Client: The target is an HTH arsR-type domain-containing protein from Desulfurobacteriaceae.

Target sequence: MKPQEFIEALRVLSDETRIRILKILEEGPAYLCQITAVLGFSPSTVSVHMKKLKQFGFVEDRKEGIKVLFNLSEPKNENLREILKSVLREAEEFPTVKGDRIKLKEATLDRVCPLGGEGEEEEG

Starting nanobody: EVQLVESGGGLVQAGGSLRLSCAASGSITDINAVGWYRQAPGKQRVVVASILRSGILQYSNSVKGRFTISRDNAKNTVYLQMNSLKPEDTAVYYCWLYDGIFTYYWGQGTQVTVSS

This is the structural model for those sequences.
């Protein structure tokens, strides 16, 4: 990894909103709409954060119809993996992270995502 | 390396019950989160139930009150108790789990068919 790329990866991890996203995904995979509901930001704002996280392999996504599912992924760079683990460990005690867990309990797919639950058909 | 094997699917009449099991084989160190998805023919895959890392339970509205997710960490096994089954529950059911925070596994699925 080139030094500039490494520095940029650290800058990506230095943002509290992105740390909150990573802590949500540490709980388990989550749809974009669940993440936005927990954080309280617009979907477009959250999407920008997700793109930055994907750039360095901190998260990955999968489309499921109109919804996008995210999960944590392991960065290929060994030192970034260990740094990410340390950031997640440190963030365990953040009041914002604890608040996000409370919100995540109520942010079920059916309550916060458009067309929540099963039975959604594609539109022509 | 790690394989998830679902079992307990099959054919059942409406109103009946099934218990799905998902056993992990291989080297698993720590199950953090677990869940179940299902996919009916011609439909998109949807979340059924999950237990998140901190113990948070999530269910889709279509199964809430009828299905119960549980896990046995000593056996590396995830369960889905399905009661009051309806024809619309007919689908292939897939389990998934996280081992640690990065390693995501999912199974090949088990068929559940509910006849009216």
């Amino acid at each position: 990894m080139k030094p500039q790329e490494f520095i940029e990866a650290l800058r990506v991890l230095s943002d509290e909103t992105r740390i909150r996203i990573l802590k949500i995904l540490e709980e388990g995979p989550a749809y974009l709409c669940q993440i936005t509901a927990v954080l309280g930001f617009s979907p477009s704002t959250v999407s920008v954060h997700m793109k930055k996280l994907k750039q360095f392999g901190f998260v990955e996504d999968r489309k499921e119809g109109i919804k996008v599912l995210f999960n944590l992924s392991e960065p290929k760079n060994e030192n970034l993996r260990e740094i990410l683990k340390s950031v997640l460990r440190e963030a365990e005690e953040f009041p914002t992270v604890k608040g996000d867990r409370i919100k995540l309990k109520e942010a079920t797919l059916d309550r916060v995502c458009p067309l929540g639950g099963e039975g959604e058909e594609e539109e022509g | 390396e790690v394989q998830l094997v679902e079992s307990g699917g099959g054919l059942v009449q409406a109103g009946g019950s099934l218990r799905l099991s998902c056993a992990a084989s291989g080297s698993i160190t720590d199950i953090n989160a677990v869940g179940w998805y299902r996919q009916a023919p011609g439909k998109q895959r949807v979340v059924v139930a999950s237990i998140l890392r901190s113990g948070i339970l999530q269910y889709s509205n279509s199964v809430k009150g009828r299905f119960t997710i549980s896990r046995d960490n000593a056996k590396n096994t995830v369960y889905l108790q399905m009661n009051s089954l309806k024809p619309e529950d007919t689908a292939v059911y897939y389990c998934w789990l996280y081992d640690g925070i990065f390693t995501y596994y999912w199974g090949q699925g088990t068929q559940v068919t509910v006849s009216s």

Consultant: Every structure and binding outcome here is a computed prediction, with nothing measured experimentally.

Client: Numbering each chain sequentially, the first variant is Q58W in CDR2. Binder Gln58 hydrogen-bonds to the backbone of target Leu104 and rests against target Thr108. What happens?

Consultant: The calculation strongly disfavors it and finds no reliable binding pose. The indole probably cannot fit where the slimmer amide makes its bond.

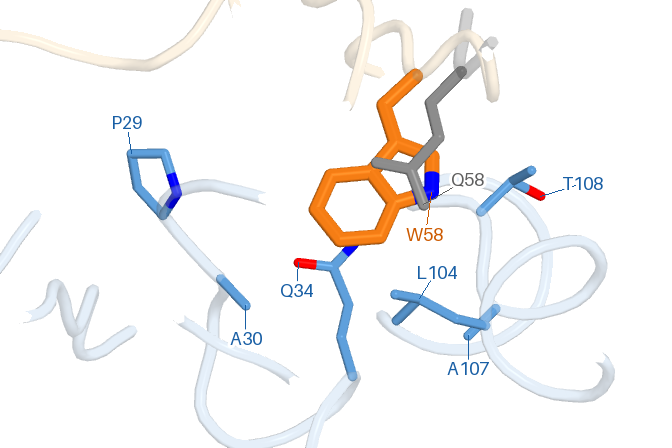
Q58W near target Leu104 and Thr108, with the old side chain gray, the new one orange and target residues blue. Here and below, any dashes link polar atoms that lie close in one sampled model; the description keeps to bonds found in a majority of the models.

Client: What about R53Y+F102Y? In CDR2, binder Arg53 forms salt bridges with target Glu26 and Glu92. In CDR3, binder Phe102 lies against target Leu72 through Pro75 and Leu84.

Consultant: A much weaker binder is expected. Binder Tyr53 keeps the backbone bonds to target Glu27 but neither salt bridge, and binder Tyr102 leaves target Leu72 and Pro75. Lost charge pairing is plausible, though neither substitution is isolated.

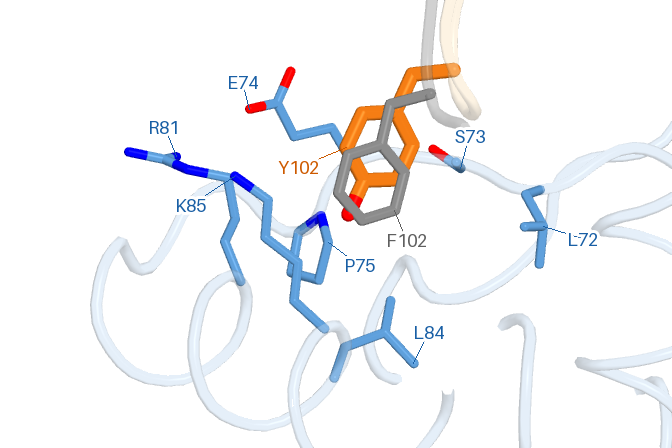
F102Y beside target Leu72, Glu74, Pro75 and Leu84.

Client: And L52Y+R53N+S54K? These CDR2 positions surround target Glu27: the leucine touches it and target Leu104, while the arginine and serine hydrogen-bond to it.

Consultant: This is heavily disfavored, with no dependable pose. Changing size and charge together may spoil the loop's fit around the glutamate.

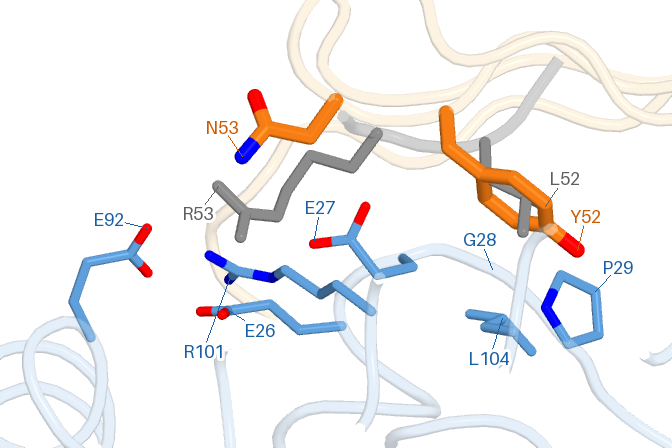
R53N and L52Y near target Glu26, Glu27, Glu92 and Leu104.

Client: S54T+Y98W changes that serine and the CDR3 tyrosine lying against target Gly28, Pro29 and Asn71. How does it fare?

Consultant: It is expected to be a weaker binder. The threonine preserves the bonds to target Glu27, but the tryptophan trades the tyrosine's contacts for target Leu72. Either larger side chain could fit less well.

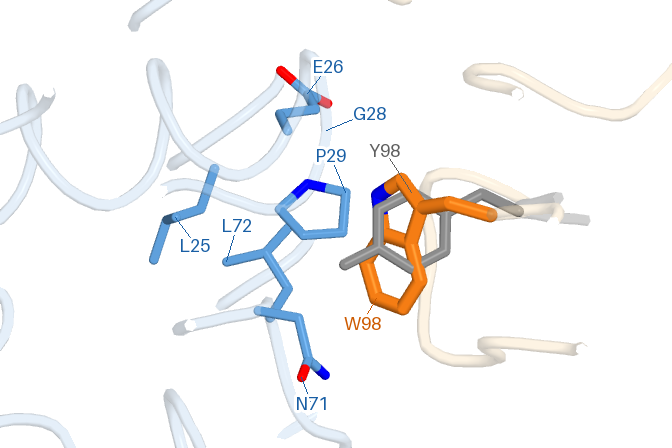
Y98W with target Gly28, Pro29, Asn71 and Leu72.

Client: What does Q58V do, replacing the glutamine bonded to target Leu104?

Consultant: The calculation disfavors it. Valine only grazes target Lys105, and its side chain cannot hydrogen-bond. Together with Q58W, this suggests that glutamine's reach and polar tip matter.

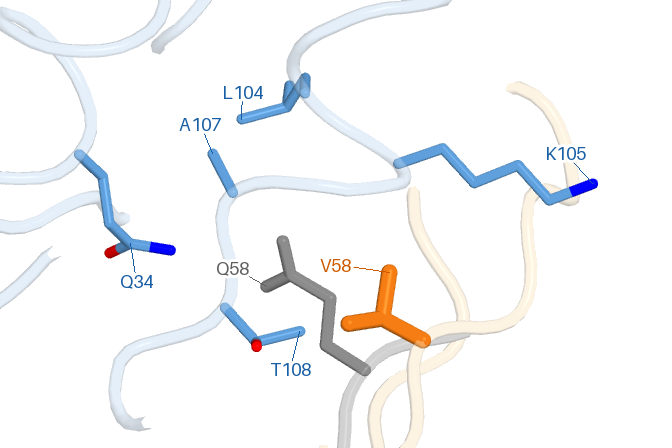
Q58V near target Leu104, Lys105 and Thr108.

Client: And A33S+L57T+F102W? The CDR1 alanine brushes target Glu27 and Gly28, the CDR2 leucine has no lasting contact, and the phenylalanine covers the patch around target Leu72 and Leu84.

Consultant: Weaker binding is expected. The serine bonds to the backbone of target Glu27 and the tryptophan reaches target Arg81 and Lys85, but binder Asn61 loses its bond to target Asp110. These mixed changes give no clear explanation.

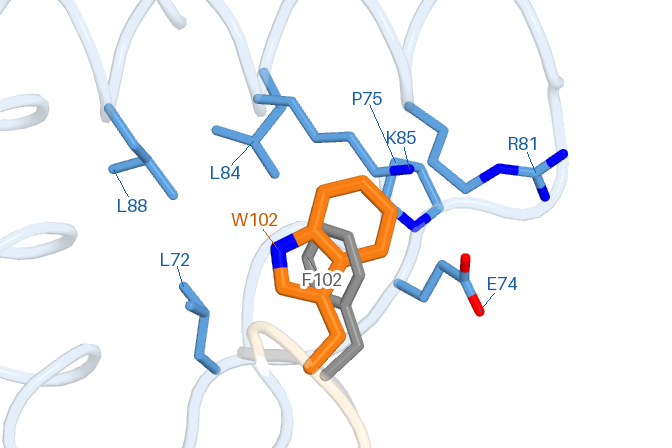
F102W among target Leu72, Arg81, Leu84 and Lys85.

Client: How about S54R+F102Y, changing the same phenylalanine and the serine bonded to target Glu27?

Consultant: It is strongly disfavored. Binder Arg54 gains salt bridges to target Glu27 and Glu92, yet loses the serine's hydrogen bonds and sits close to target Arg101. Repulsion there may contribute, as may the tyrosine's lost contact with target Pro75.

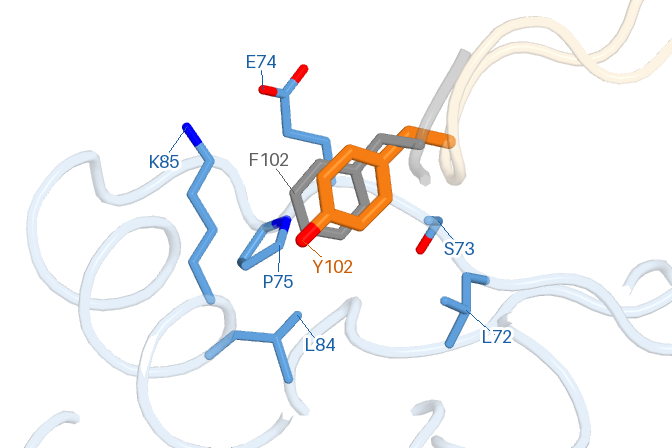
F102Y alongside target Leu72, Ser73, Glu74 and Leu84.

Client: Y104L replaces a CDR3 tyrosine resting on target Pro29. What is predicted?

Consultant: The calculation favors it, so it becomes the incumbent. The leucine keeps target Pro29 and adds target Asn71. A smaller, branched hydrophobic group apparently settles against this surface more easily.

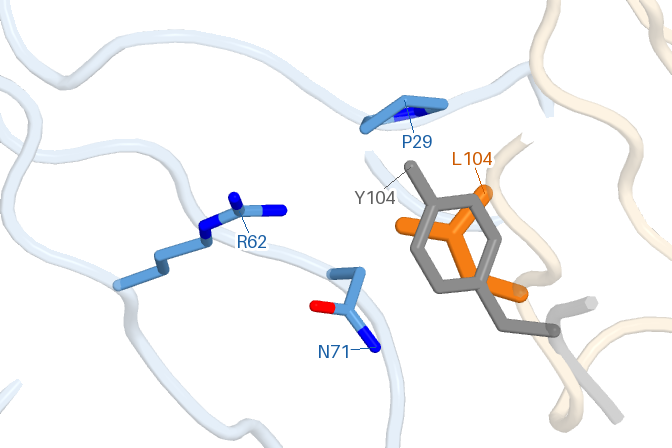
Y104L beside target Pro29, Arg62 and Asn71.

Client: On that background, what of D30S+L57I+F102G? The CDR1 aspartate has no stable contact, the leucine skims target Lys105, and the phenylalanine now touches target Leu72 through Glu74, Arg81, Leu84 and Lys85.

Consultant: This variant is expected to be a stronger binder, and all three substitutions carry forward. The ring's packing disappears, but the backbone of binder Gly102 bonds to target Asn71. Glycine's flexibility may permit that approach, although the other substitutions could contribute indirectly.

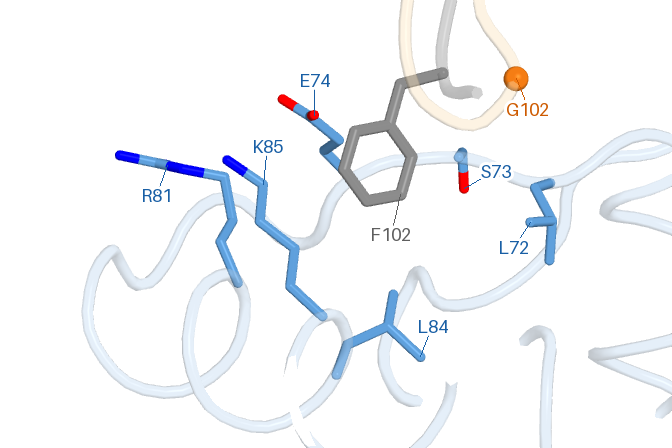
F102G with target Leu72, Glu74, Arg81 and Leu84.

Client: And I56H+Q58Y+Y98A? In CDR2, binder Ile56 leans on target Arg101 and Lys105, and the glutamine bonds to target Leu104. Binder Tyr98 now also bonds to the backbones of target Leu25 and Leu72.

Consultant: The calculation sharply disfavors it, yielding no trustworthy pose. An aromatic at binder position 58 recalls Q58W, but the blame cannot be apportioned.

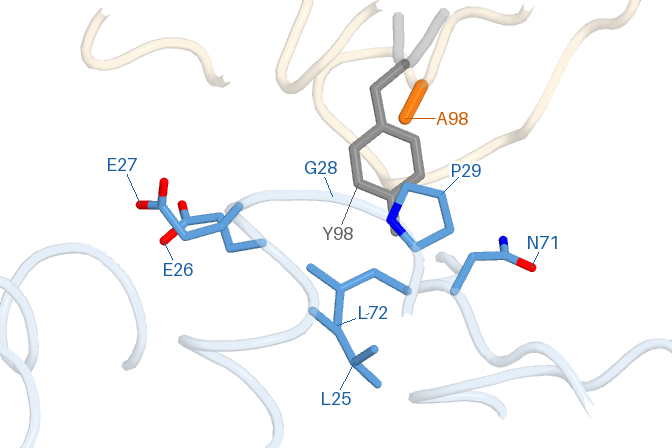
Y98A laid onto the incumbent's pose, near target Leu25, Pro29, Asn71 and Leu72.

Client: What about R53M+S54Y? The arginine now pairs with target Glu26, Glu27 and Glu92, while the serine bonds to target Glu27 and touches target Arg101.

Consultant: Much weaker binding is expected. The pose shifts, and although both new residues touch target Glu27, the salt bridges and the serine's hydrogen bonds vanish. Packing seems a poor replacement for polar bonds at this acidic patch.

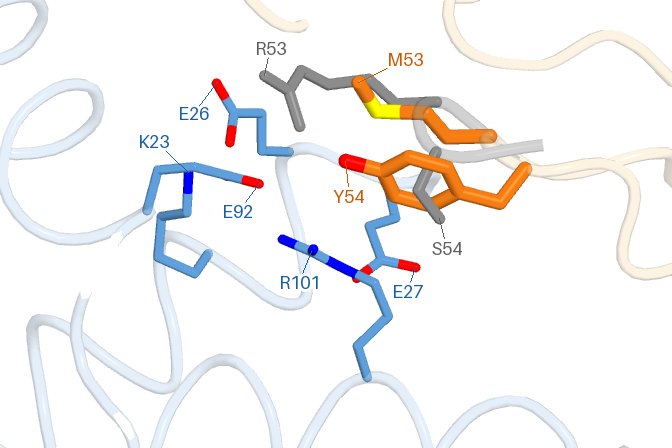
R53M+S54Y near target Glu26, Glu27, Glu92 and Arg101.

Client: How does A33S fare alone, given the alanine's light contact with target Glu27 and Gly28?

Consultant: It is disfavored. The serine only brushes that stretch, and the binder shifts position. Perhaps even a hydroxyl disturbs the seating, but the contacts do not settle why.

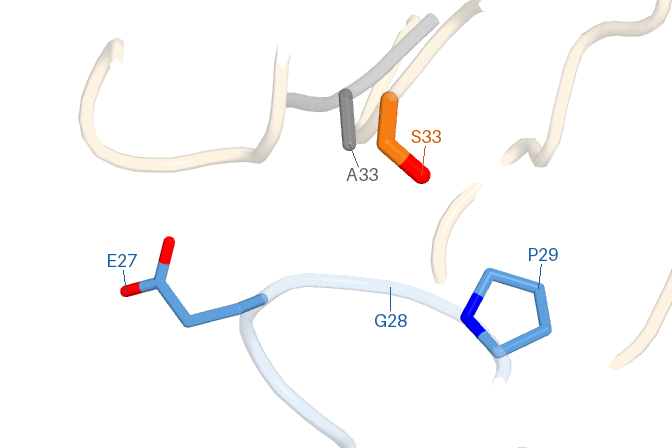
A33S next to target Glu27, Gly28 and Pro29.

Client: R53Y+I56Q+Q58R changes the CDR2 residues contacting the target's glutamates, its Arg101 and Lys105, and its Leu104 backbone, respectively. What follows?

Consultant: A far weaker binder is expected, and no convincing pose emerges. Giving up salt bridges, hydrophobic packing and the glutamine's bond at once probably leaves too little to anchor the loop.

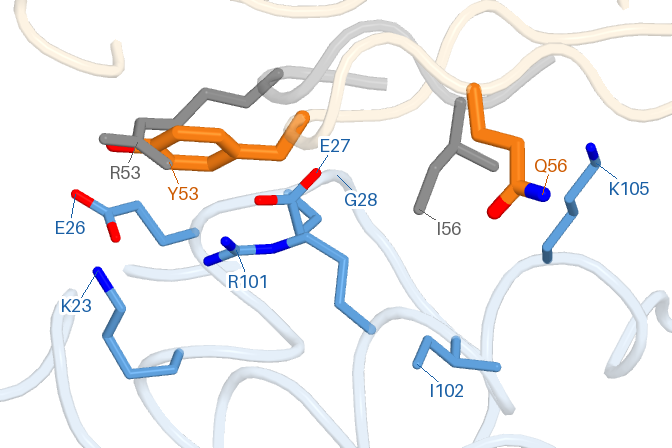
R53Y and I56Q laid onto the incumbent's pose, near target Glu26, Glu27, Arg101 and Lys105.

Client: And Y59S+Y98A? Binder Tyr59 in CDR2 hardly meets target Thr108, while binder Tyr98 bonds to target Leu25 and Leu72 and covers target Gly28, Pro29 and Asn71.

Consultant: The calculation has no real preference, so the incumbent stays. Both new residues merely graze the target, while elsewhere binder Asn32, Arg45 and Asn61 gain polar contacts. Those may compensate, or the tyrosine's many contacts may be worth less than they appear.

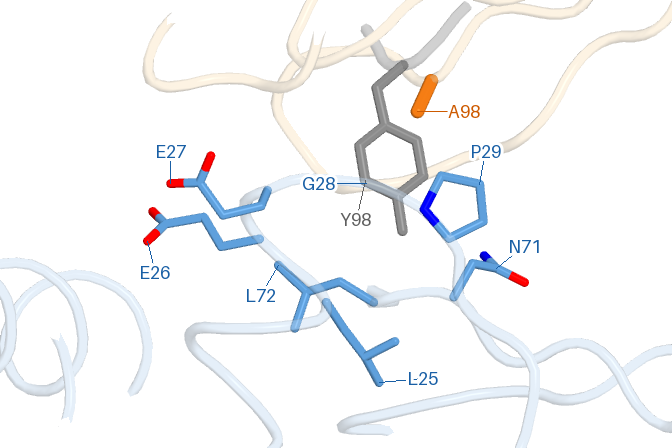
Y98A with target Leu25, Gly28, Pro29, Asn71 and Leu72.

Client: What does S54I do, where the serine sits between target Glu27 and Arg101?

Consultant: It is expected to be a weaker binder. Isoleucine touches both and keeps the backbone bond, but loses the side-chain hydrogen bond. A small hydroxyl-bearing residue seems better suited between these charges.

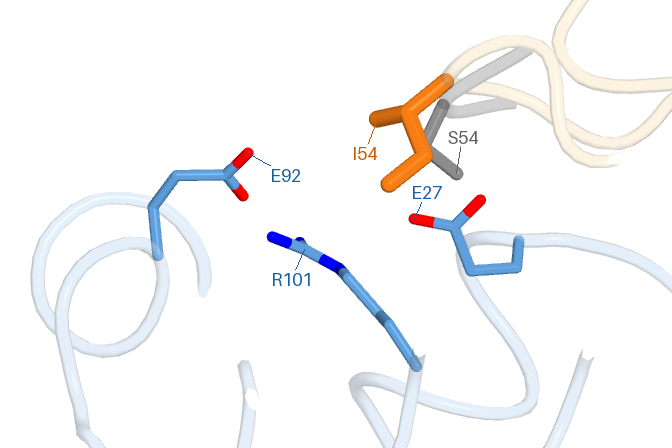
S54I among target Glu27, Glu92 and Arg101.

Client: How about G102V, at the glycine whose backbone bonds to target Asn71?

Consultant: The calculation disfavors it. Valine lies against target Ser73 and Glu74, but the backbone bond is gone. This lone substitution suggests that backbone freedom matters more here than added packing.

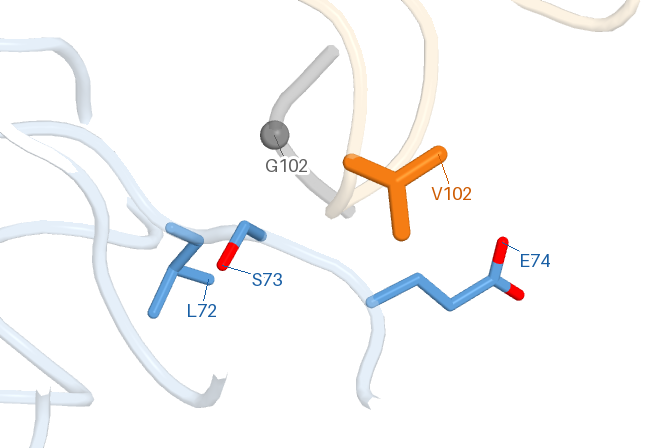
G102V beside target Leu72, Ser73 and Glu74.

Client: And L52V+I101V? The leucine contacts target Glu27 and Leu104, and the CDR3 isoleucine contacts target Glu74 and Leu84.

Consultant: This pair is strongly disfavored. Binder Val52 no longer reaches target Leu104, binder Val101 scarcely meets target Glu74, and binder Arg53 loses a backbone bond. Shortening may loosen either loop or both.

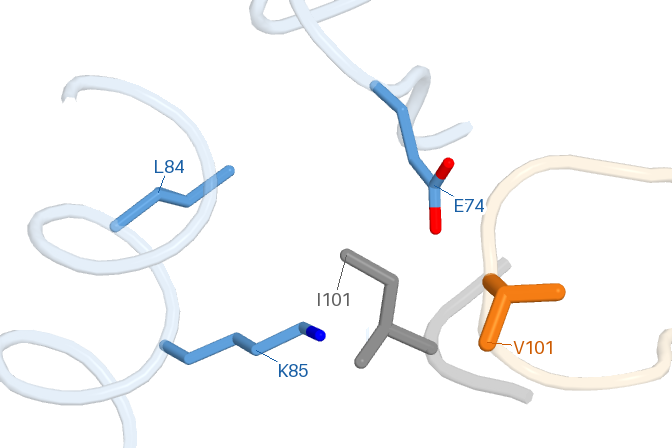
I101V near target Glu74, Leu84 and Lys85.

Client: V34M+I101S changes that same isoleucine and a CDR1 valine with no persistent target contact. What is predicted?

Consultant: A stronger binder is expected, and it becomes the incumbent. Binder Ser101 hydrogen-bonds to target Glu74, and binder Asn32 and Tyr59 gain bonds to target Glu26 and Arg111, respectively. A hydroxyl plausibly suits the carboxylate, though the methionine, still without steady contact, might help indirectly.

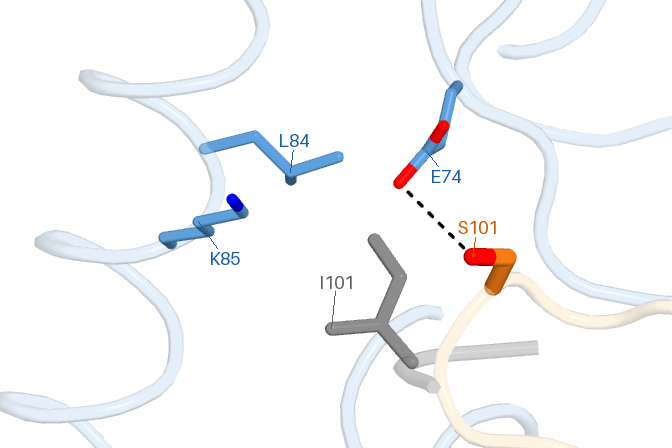
I101S with target Glu74, Leu84 and Lys85.

Client: What about L52M, at the leucine touching target Glu27 and Leu104?

Consultant: Predicted binding is essentially unchanged, so the incumbent is retained. Methionine keeps both contacts, suggesting that another hydrophobic side chain of sufficient length can serve.

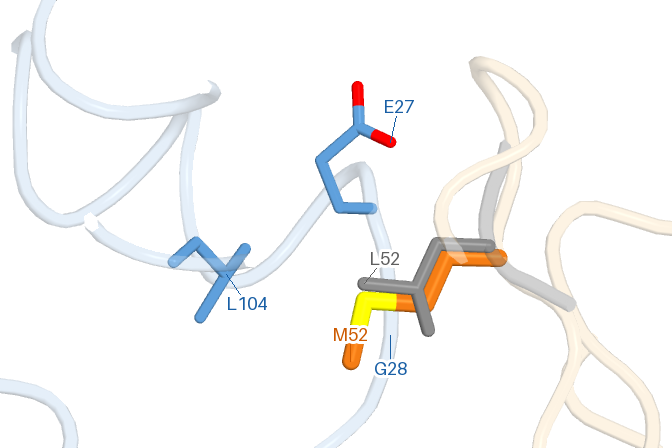
L52M beside target Glu27, Gly28 and Leu104.

Client: Which design is best overall?

Consultant: The calculation strongly favors D30S+V34M+L57I+I101S+F102G+Y104L over the starting nanobody.

Its sequence: EVQLVESGGGLVQAGGSLRLSCAASGSITSINAMGWYRQAPGKQRVVVASILRSGIIQYSNSVKGRFTISRDNAKNTVYLQMNSLKPEDTAVYYCWLYDGSGTLYWGQGTQVTVSS

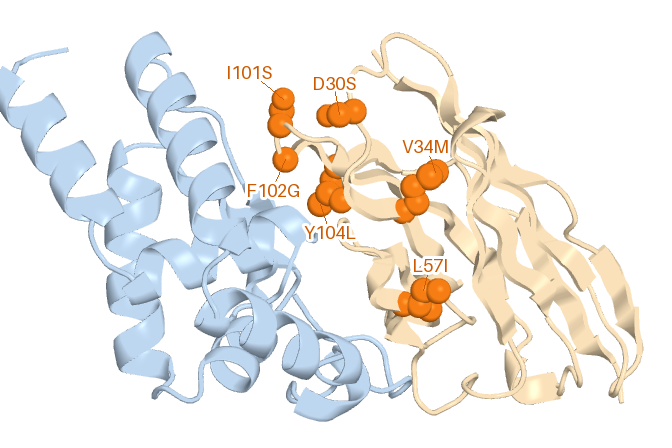
The whole final complex, with the target pale blue, the binder pale orange and side chains differing from the start as orange spheres.

Client: What does this target want from a binder?

Consultant: The predictions favor an interface anchored by CDR2. Binder Ser54 offers a small hydroxyl to target Glu27, and binder Gln58 extends an amide to the backbone of target Leu104; single substitutions support both. Binder position 52 suits leucine or methionine. Binder Arg53 pairs with the target's glutamates, and binder Ile56 packs against target Arg101 and Lys105, though both change only in combinations.

In the binder's CDR3, the predictions favor leucine at 104 against target Pro29, glycine at 102 for its backbone bond to target Asn71 and, less certainly, serine at 101 facing target Glu74. They argue against serine at binder position 33, bulk at 54, replacing the glutamine at 58, valine at 102, and combinations that shorten 52 or remove the positive charge at 53.